# Antibody replacements against an Icd-like protein

The target is the host cell division inhibitor Icd-like protein from Enterobacterales.

Target sequence: MRNHTTHPQGRDLHTQNKAIWRFLAVPVSAPDVSPIVLQVIASSEQEARDSNPGWLLFFAARLPAQEVRHGA

Starting antibody Fv, with heavy chain (HC) and light chain (LC) each numbered sequentially: VH: QVQLQQPGAELVKPGASVKLSCKASGYDVTDYYINWVKQRPGQGLEWIGNIIFLNGMTNYNERFKSKATLTVDTSSSTAYMQLSSLTSDDSAVYYCARQDIDEGKLDYWGQGTLVTVSA VL: EIVMTQAAPSVPVTPGESVSISCRSSKSVRGVFGYDLLYWFLQRPGQSPQLLIYRASNRFSGVPDRFSGSGSGTAFTLRISRVEAEDVGVYYCLQSKYRQQTFGAGTKLELK

In silico complex, binder last:
């Protein structure tokens, strides 16, 4: 079956939500510094980690995307 | 009102362990560290370590790694520090202090627990 | 390992004078976002420490404006203008650039 922009609503494919993935983060190059907070909008934790390869990330929270302003 | 409640005193014998508590109230503890700080009589402040409620991540002063163990119980908003193999050098006041993760402020401190190690 | 040095163990002062207390670090305390992660505390006799200054130069809420922090990188100063009797106590600096945070040894402010 060819995947299109229109899907049956029963699978919720059009409602796949991005979330705010909140991490404590240190630079890979300086892991002994105090962590900062990084928030990454992504569909999964792994996607969020993959988009930030220069950081060691410690998972902190998954927040609803509605707390992030659109168009940011 | 933000409060960090600590018991006033603990009397313990050499070689024993003690578990000190720091009960937080008046704020959402999730995104705050609790720091533990030692002060012997007439001496300065020594940073022992901290722990964040969110995920239990800890950081220790290397000098205290074999002495102190930090834990949290999120359901009771309480942080704990266990001190092991107590000696007279462990006799001190132990403070807890919260620290926000954004600005790093140690803005609220407990009243401290006086630990006395005595035969 | 980062060392925090407060060179003066005590500073005598007359009420109404201004005084400066010094803190130096063996490494830069400037964090990832460019802030100096340097904090000042006062411990009055018999009390818990209280926060005065965060990020080198910001007064904490409720701290009188006669307290000010300055410096950058490795050298920092707490200035107290028009010292009052209630300012007596021990002043500590703290660095939080590193996970292992470090207090200075303290500087005791004493009335002459």
């Amino acid at each position: 079956m060819r995947n299109h922009t229109t899907h049956p609503q029963g699978r919720d494919l059009h409602t796949q939500n991005k979330a705010i993935w909140r991490f404590l983060a240190v630079p890979v190059s300086a892991p002994d510094v105090s962590p900062i907070v990084l928030q990454v909008i992504a569909s999964s934790e792994q996607e969020a980690r993959d988009s930030n390869p220069g950081w060691l990330l410690f998972f902190a929270a998954r927040l609803p995307a509605q707390e992030v302003r659109h168009g940011a | 009102q933000v409060q960090l409640q600590q018991p006033g005193a603990e009397l313990v014998k050499p070689g024993a362990s003690v578990k000190l508590s720091c009960k937080a109230s008046g704020y959402d503890v999730t995104d705050y560290y609790i720091n533990w700080v030692k002060q012997r009589p007439g001496q300065g402040l020594e940073w022992i370590g901290n722990i964040i409620f969110l995920n239990g991540m800890t950081n220790y002063n290397e000098r205290f790694k074999s002495k102190a163990t930090l834990t949290v119980d999120t359901s009771s908003s309480t942080a704990y520090m266990q001190l092991s193999s107590l000696t007279s050098d462990d006799s001190a006041v132990y403070y807890c202090a919260r620290q926000d993760i954004d600005e790093g402020k140690l803005d609220y401190w407990g009243q401290g627990t006086l630990v006395t190690v005595s035969a | 390992e980062i060392v925090m040095t407060q060179a003066a163990p005590s500073v005598p002062v007359t009420p109404g004078e201004s005084v400066s207390i010094s803190c130096r670090s063996s490494k830069s305390v400037r964090g990832v976002f460019g802030y100096d992660l340097l904090y000042w505390f006062l411990q009055r006799p018999g009390q818990s420490p209280q926060l005065l200054i965060y990020r080198a130069s910001n007064r904490f809420s409720g701290v009188p404006d006669r307290f000010s922090g300055s410096g950058s990188g490795t050298a920092f100063t707490l200035r107290i203008s028009r010292v009052e009797a209630e300012d007596v106590g021990v002043y500590y600096c703290l660095q939080s650039k590193y996970r292992q945070q470090t207090f200075g040894a303290g500087t005791k402010l004493e009335l002459k």

All structures and binding effects described here are computed, not measured.

Round 1. What does LC Y98R do in CDR-L3? Result: It is expected to reduce affinity. The tyrosine rests against target D32 and V33, and its backbone hydrogen-bonds to target S34. With arginine, the complex cannot be modelled reliably, so the new contacts are unknown. A flat ring may suit this target loop better than a flexible, charged chain. The starting design remains the parent sequence.

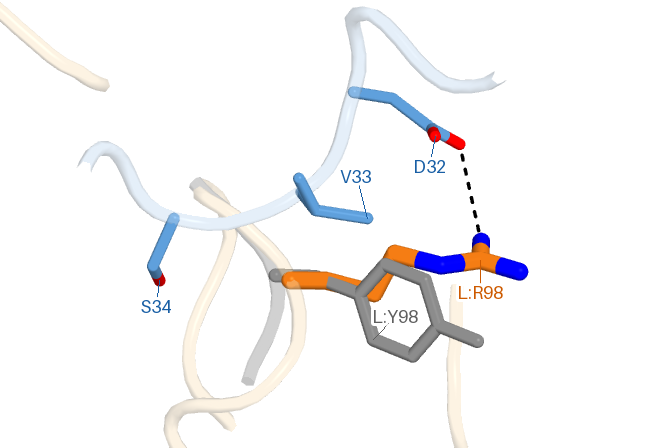
LC Y98R beside target D32, V33 and S34, with the old side chain in gray, the new one in orange and target residues in blue. Throughout, dashed lines are the polar contacts of just the one model drawn; only those that persist from model to model count as bonds in the text.

Round 2. What happens when HC N55F in CDR-H2 is paired with LC K97M in CDR-L3? Result: The pair is expected to enhance affinity, and both replacements enter the parent sequence. HC N55 hydrogen-bonds to the backbone of target F59, whereas phenylalanine lies against target L24, F58 and F59, a hydrophobic strand surface well suited to a ring. LC M97 keeps the lysine's contact with target V33 and adds backbone hydrogen bonding to target S34. Elsewhere, HC I101 takes over target L24 from HC I52 and M57, HC D102 gains a salt bridge with target R22, and LC V32 moves from target P27 to W55. Neither replacement can be credited alone.

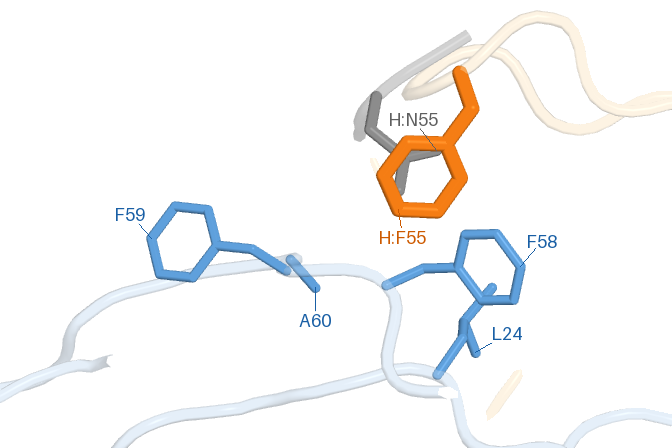
HC N55F with target L24, F58, F59 and A60.

Round 3. How does LC V32Y fare in CDR-L1? Result: This replacement is expected to enhance affinity and is carried forward. Valine contacts only target W55, while tyrosine reaches both W55 and I36. The larger ring probably helps by covering more of these hydrophobic side chains.

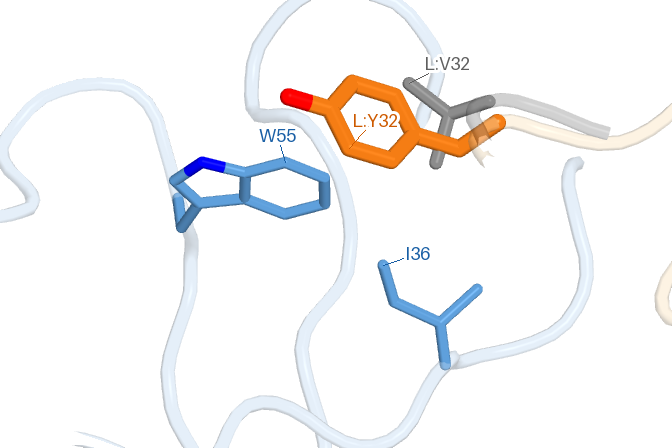
LC V32Y with target I36 and W55.

Round 4. What follows from HC L54R in CDR-H2? Result: Arginine is expected to enhance affinity, so it joins the parent sequence. Like leucine, it leans on target A60, but it also hydrogen-bonds to that residue's backbone. Its long carbon stem and polar tip allow it to do both. The salt bridge between HC D31 and target R22 disappears, apparently an affordable loss, perhaps because HC D102 also pairs with R22.

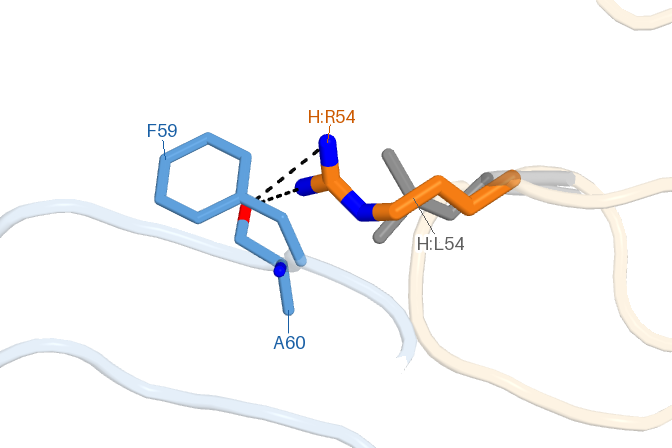
HC L54R with target F59 and A60.

Round 5. What is the effect of LC V29L in CDR-L1? Result: Affinity is expected to stay about the same, and the parent sequence keeps valine. Neither residue is in consistent contact with the target, so the extra carbon probably has nothing to cover.

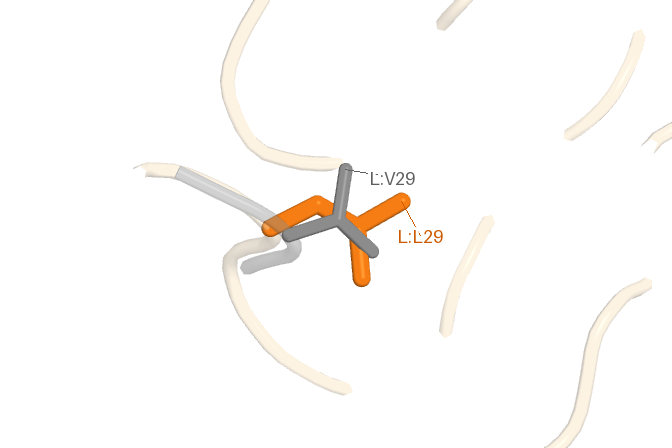
LC V29L, with no target residue near enough to draw.

Round 6. What about HC E103Y in CDR-H3 together with LC Q101K in CDR-L3? Result: The pair is expected to leave affinity essentially unchanged and is not kept. HC position 103 makes no lasting target contact as glutamate or tyrosine. LC Q101 makes none either, and lysine only grazes target S34. Both positions seem too peripheral for these changes in charge to count.

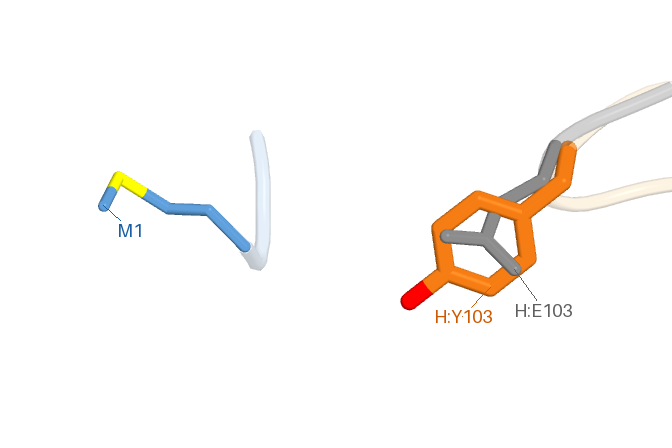
HC E103Y with target M1.

Round 7. How does the antibody respond to LC S96G in CDR-L3? Result: No real change in affinity is expected, and serine stays. Both residues hydrogen-bond to target S34 through their own backbone, which likely explains why the side chain can go.

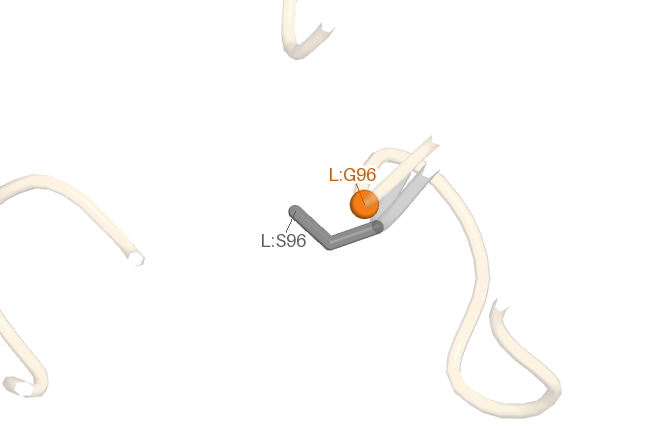
LC S96G, with no target residue within drawing range.

Round 8. What comes of HC D102E in CDR-H3? Result: Affinity is expected to hold roughly level, so the parent sequence is unchanged. Glutamate preserves the aspartate's salt bridge with target R22 and, being one carbon longer, also meets target V37. Either acid appears to serve, and the added contact brings no clear predicted benefit.

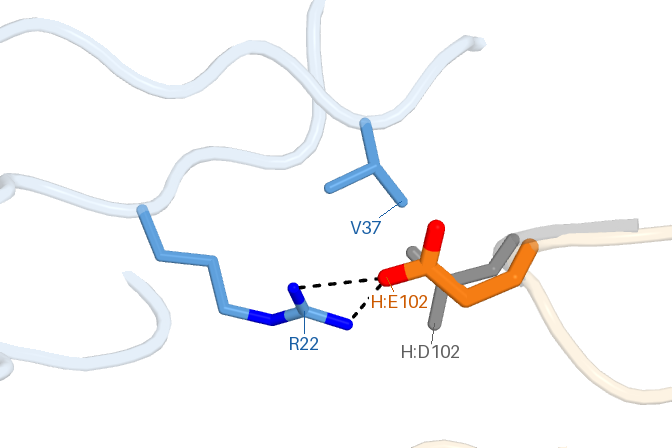
HC D102E with target R22 and V37.

Round 9. What does HC F55I do in CDR-H2? Result: Isoleucine is expected to reduce affinity and is dropped. It still contacts target F58 and F59 but lacks the phenylalanine's reach to L24. Next door, HC R54 gives up its hydrogen bond and packing at target A60 to lie against F59, and LC R99 loses touch with target P35. The ring may both span the hydrophobic patch and help position its neighbor.

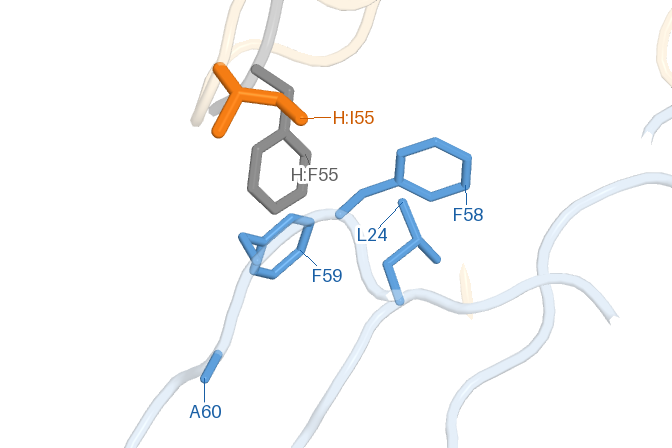
HC F55I with target L24, F58, F59 and A60.

Round 10. How does HC D102W fare in CDR-H3? Result: Tryptophan is expected to have little effect on affinity, and aspartate remains. The salt bridge with target R22 is gone, and the large ring settles against target V37. Hydrophobic contact plausibly makes up for the lost charge pair.

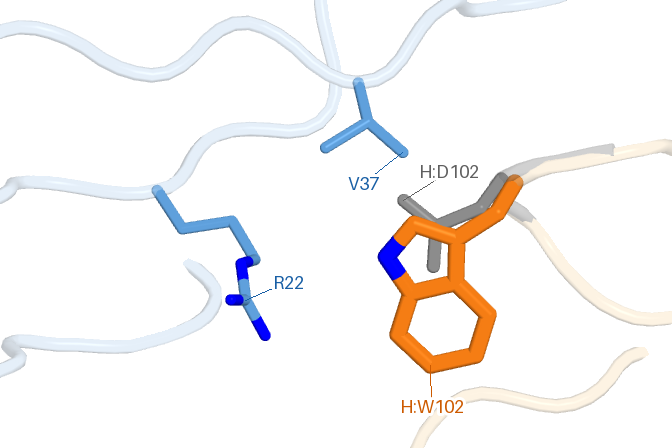
HC D102W with target R22 and V37.

Round 11. What happens when HC Y33R in CDR-H1 accompanies HC D102E? Result: Together they are expected to reduce affinity sharply, and neither is kept. HC Y33 only brushes target L24 and P35, while arginine hydrogen-bonds to the P35 backbone. HC E102 again pairs with target R22 and contacts V37, but LC R99 loses its backbone hydrogen bond to target S34. Since D102E alone is neutral in round 8, Y33R is the likelier cause. A charge may be costly beside these nonpolar residues, or the tyrosine may support the antibody's own loops.

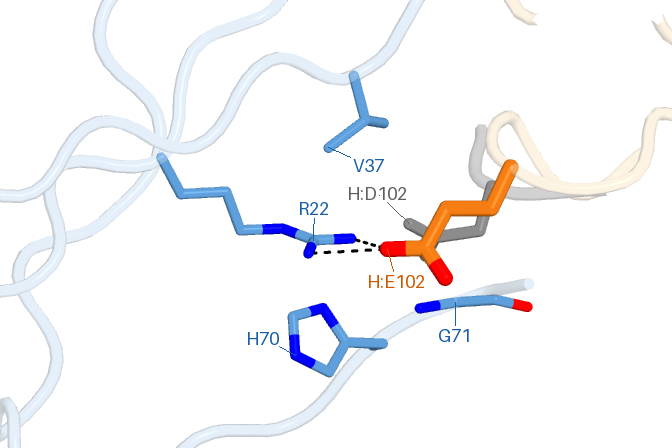
HC D102E with target R22, V37, H70 and G71.

Round 12. What is the effect of HC D102N in CDR-H3? Result: It is expected to reduce affinity, so the parent sequence stands. Asparagine has nearly the shape of aspartate but no charge. It loses the salt bridge with target R22 and only skims V37, though HC F55 gains contact with target A60. Taken with glutamate and tryptophan, this suggests that the position needs either a charge pair or substantial packing, and asparagine offers neither.

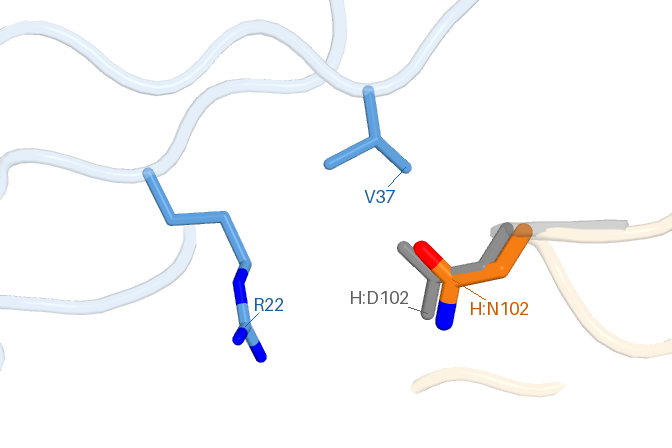
HC D102N with target R22 and V37.

Round 13. What if HC F55Y is combined with HC D102N? Result: This combination is expected to reduce affinity greatly and is set aside. HC N102 again trades the salt bridge with target R22 for a glancing contact with V37. HC Y55 stays against target L24 and F58 but no longer packs with F59, and it hydrogen-bonds to the backbone of F58 and F59. The predicted loss exceeds that of D102N alone, so tyrosine probably adds to it. Its new hydrogen bonds may not repay the cost of taking a hydroxyl out of water.

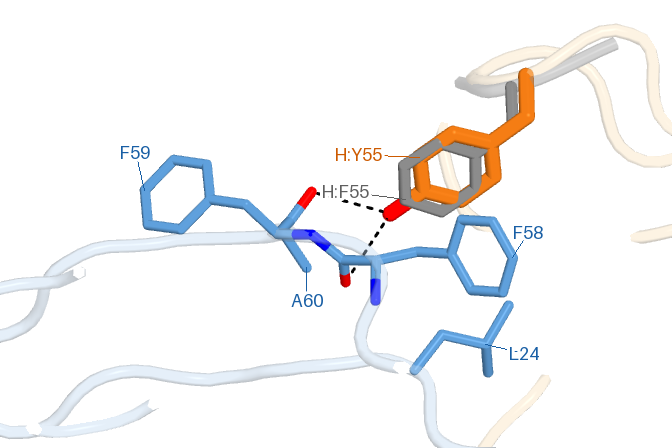
HC F55Y with target L24, F58, F59 and A60.

Round 14. How do HC F55L and LC Y32F fare together? Result: They are expected to reduce affinity, and the parent sequence keeps both its residues. Leucine makes only faint contact with target L24, F58 and F59, where phenylalanine sits snugly. LC F32 no longer holds steadily against target I36 and W55, hinting that the tyrosine hydroxyl helps position the ring. Both sites lose packing, so the cost cannot be assigned to either one.

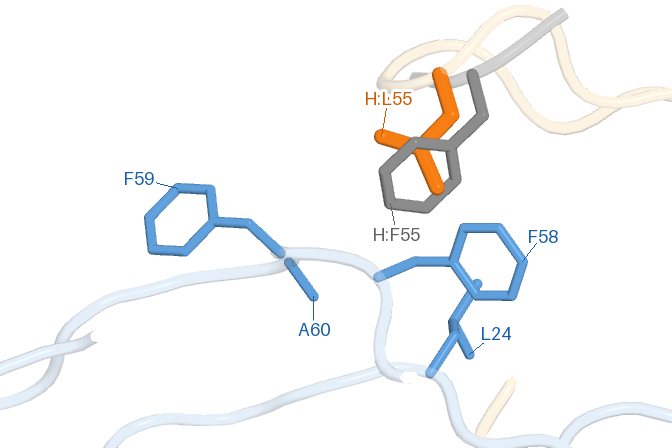
HC F55L with target L24, F58, F59 and A60.

Round 15. What follows from HC Y33D in CDR-H1 with HC R54Y in CDR-H2? Result: The pair is expected to reduce affinity by a wide margin and is not carried forward. Aspartate loses the tyrosine's light contact with target L24 and P35, while HC Y54 keeps both the packing and the hydrogen bond at target A60. The antibody shifts on the target: HC D31 replaces HC D102 as the partner of target R22, HC I52 returns to target L24, and LC Y32 leaves target I36. As in round 11, a charge at HC position 33 is suspect, but R54Y may contribute.

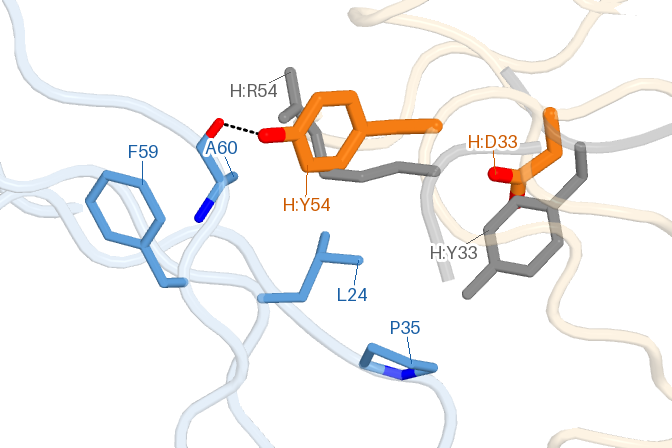
HC R54Y and HC Y33D with target L24, P35, F59 and A60.

Round 16. What do LC Y98L and LC R99Y do in CDR-L3? Result: These replacements are expected to reduce affinity steeply, and both are dropped. In the parent sequence, LC Y98 and R99 follow the target loop from P31 to P35, packing against it and hydrogen-bonding to P31, D32 and S34. The variant docks differently, without those hydrogen bonds: leucine contacts only target D32 and tyrosine only target V33. This stretch of CDR-L3 probably helps set the antibody's orientation, though the separate effects are unknown.

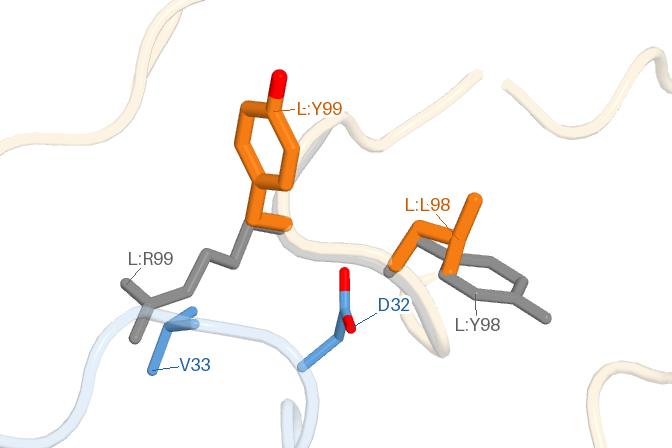
LC R99Y and LC Y98L with target D32 and V33, the old antibody overlaid on the new pose.

Round 17. What happens when HC F55I is paired with LC Y98L? Result: The variant is expected to reduce affinity and is not kept. Isoleucine holds on to target F59 but loses L24 and F58. As in round 9, HC R54 moves from target A60 to F59, and LC R99 leaves target P35. LC L98 retains the contact with target V33 and the backbone hydrogen bond to S34, but lets go of D32. F55I alone carries a similar predicted cost, so any penalty from Y98L is unclear.

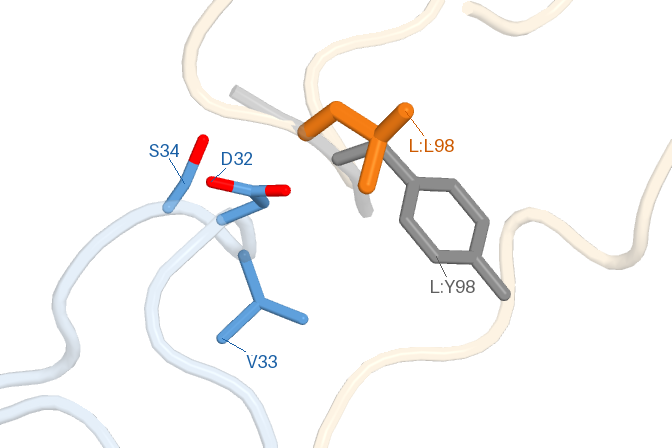
LC Y98L with target D32, V33 and S34.

The best design overall is the parent sequence reached in round 4, carrying HC L54R, HC N55F, LC V32Y and LC K97M. It is expected to enhance affinity greatly over the starting design, and its interface is predicted with confidence.

Final sequence: VH: QVQLQQPGAELVKPGASVKLSCKASGYDVTDYYINWVKQRPGQGLEWIGNIIFRFGMTNYNERFKSKATLTVDTSSSTAYMQLSSLTSDDSAVYYCARQDIDEGKLDYWGQGTLVTVSA VL: EIVMTQAAPSVPVTPGESVSISCRSSKSVRGYFGYDLLYWFLQRPGQSPQLLIYRASNRFSGVPDRFSGSGSGTAFTLRISRVEAEDVGVYYCLQSMYRQQTFGAGTKLELK

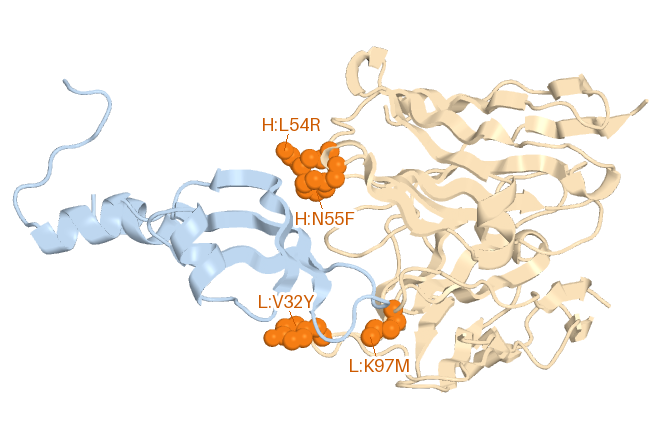
The whole final complex, with the target in pale blue, the antibody in pale orange and side chains that differ from the start as orange spheres.

On this target, the predictions favor aromatic rings over the hydrophobic strands. Phenylalanine at HC 55 spans target L24, F58 and F59, and every variant that swaps it for isoleucine, leucine or tyrosine is predicted to bind less well. Tyrosine at LC 32 covers target I36 and W55, with LC F33 also on I36, while HC I101 supplies nonpolar contact with target L24 and V37.

Among polar contacts, the predictions favor arginine at HC 54, which both packs and hydrogen-bonds at target A60. At HC 102 they favor an acid to pair with target R22, tolerate tryptophan against target V37, and disfavor asparagine.

Along the target loop from P31 to P35, the models favor LC M97, Y98 and R99, which combine side-chain packing with hydrogen bonds made largely through the backbone. LC 96 accepts serine or glycine, and the replacements tried at LC 29, LC 101 and HC 103 make little predicted difference. The predictions argue against arginine at LC 98, against replacing LC Y98 and R99 together, and, on evidence from paired replacements only, against a charged residue in place of HC Y33.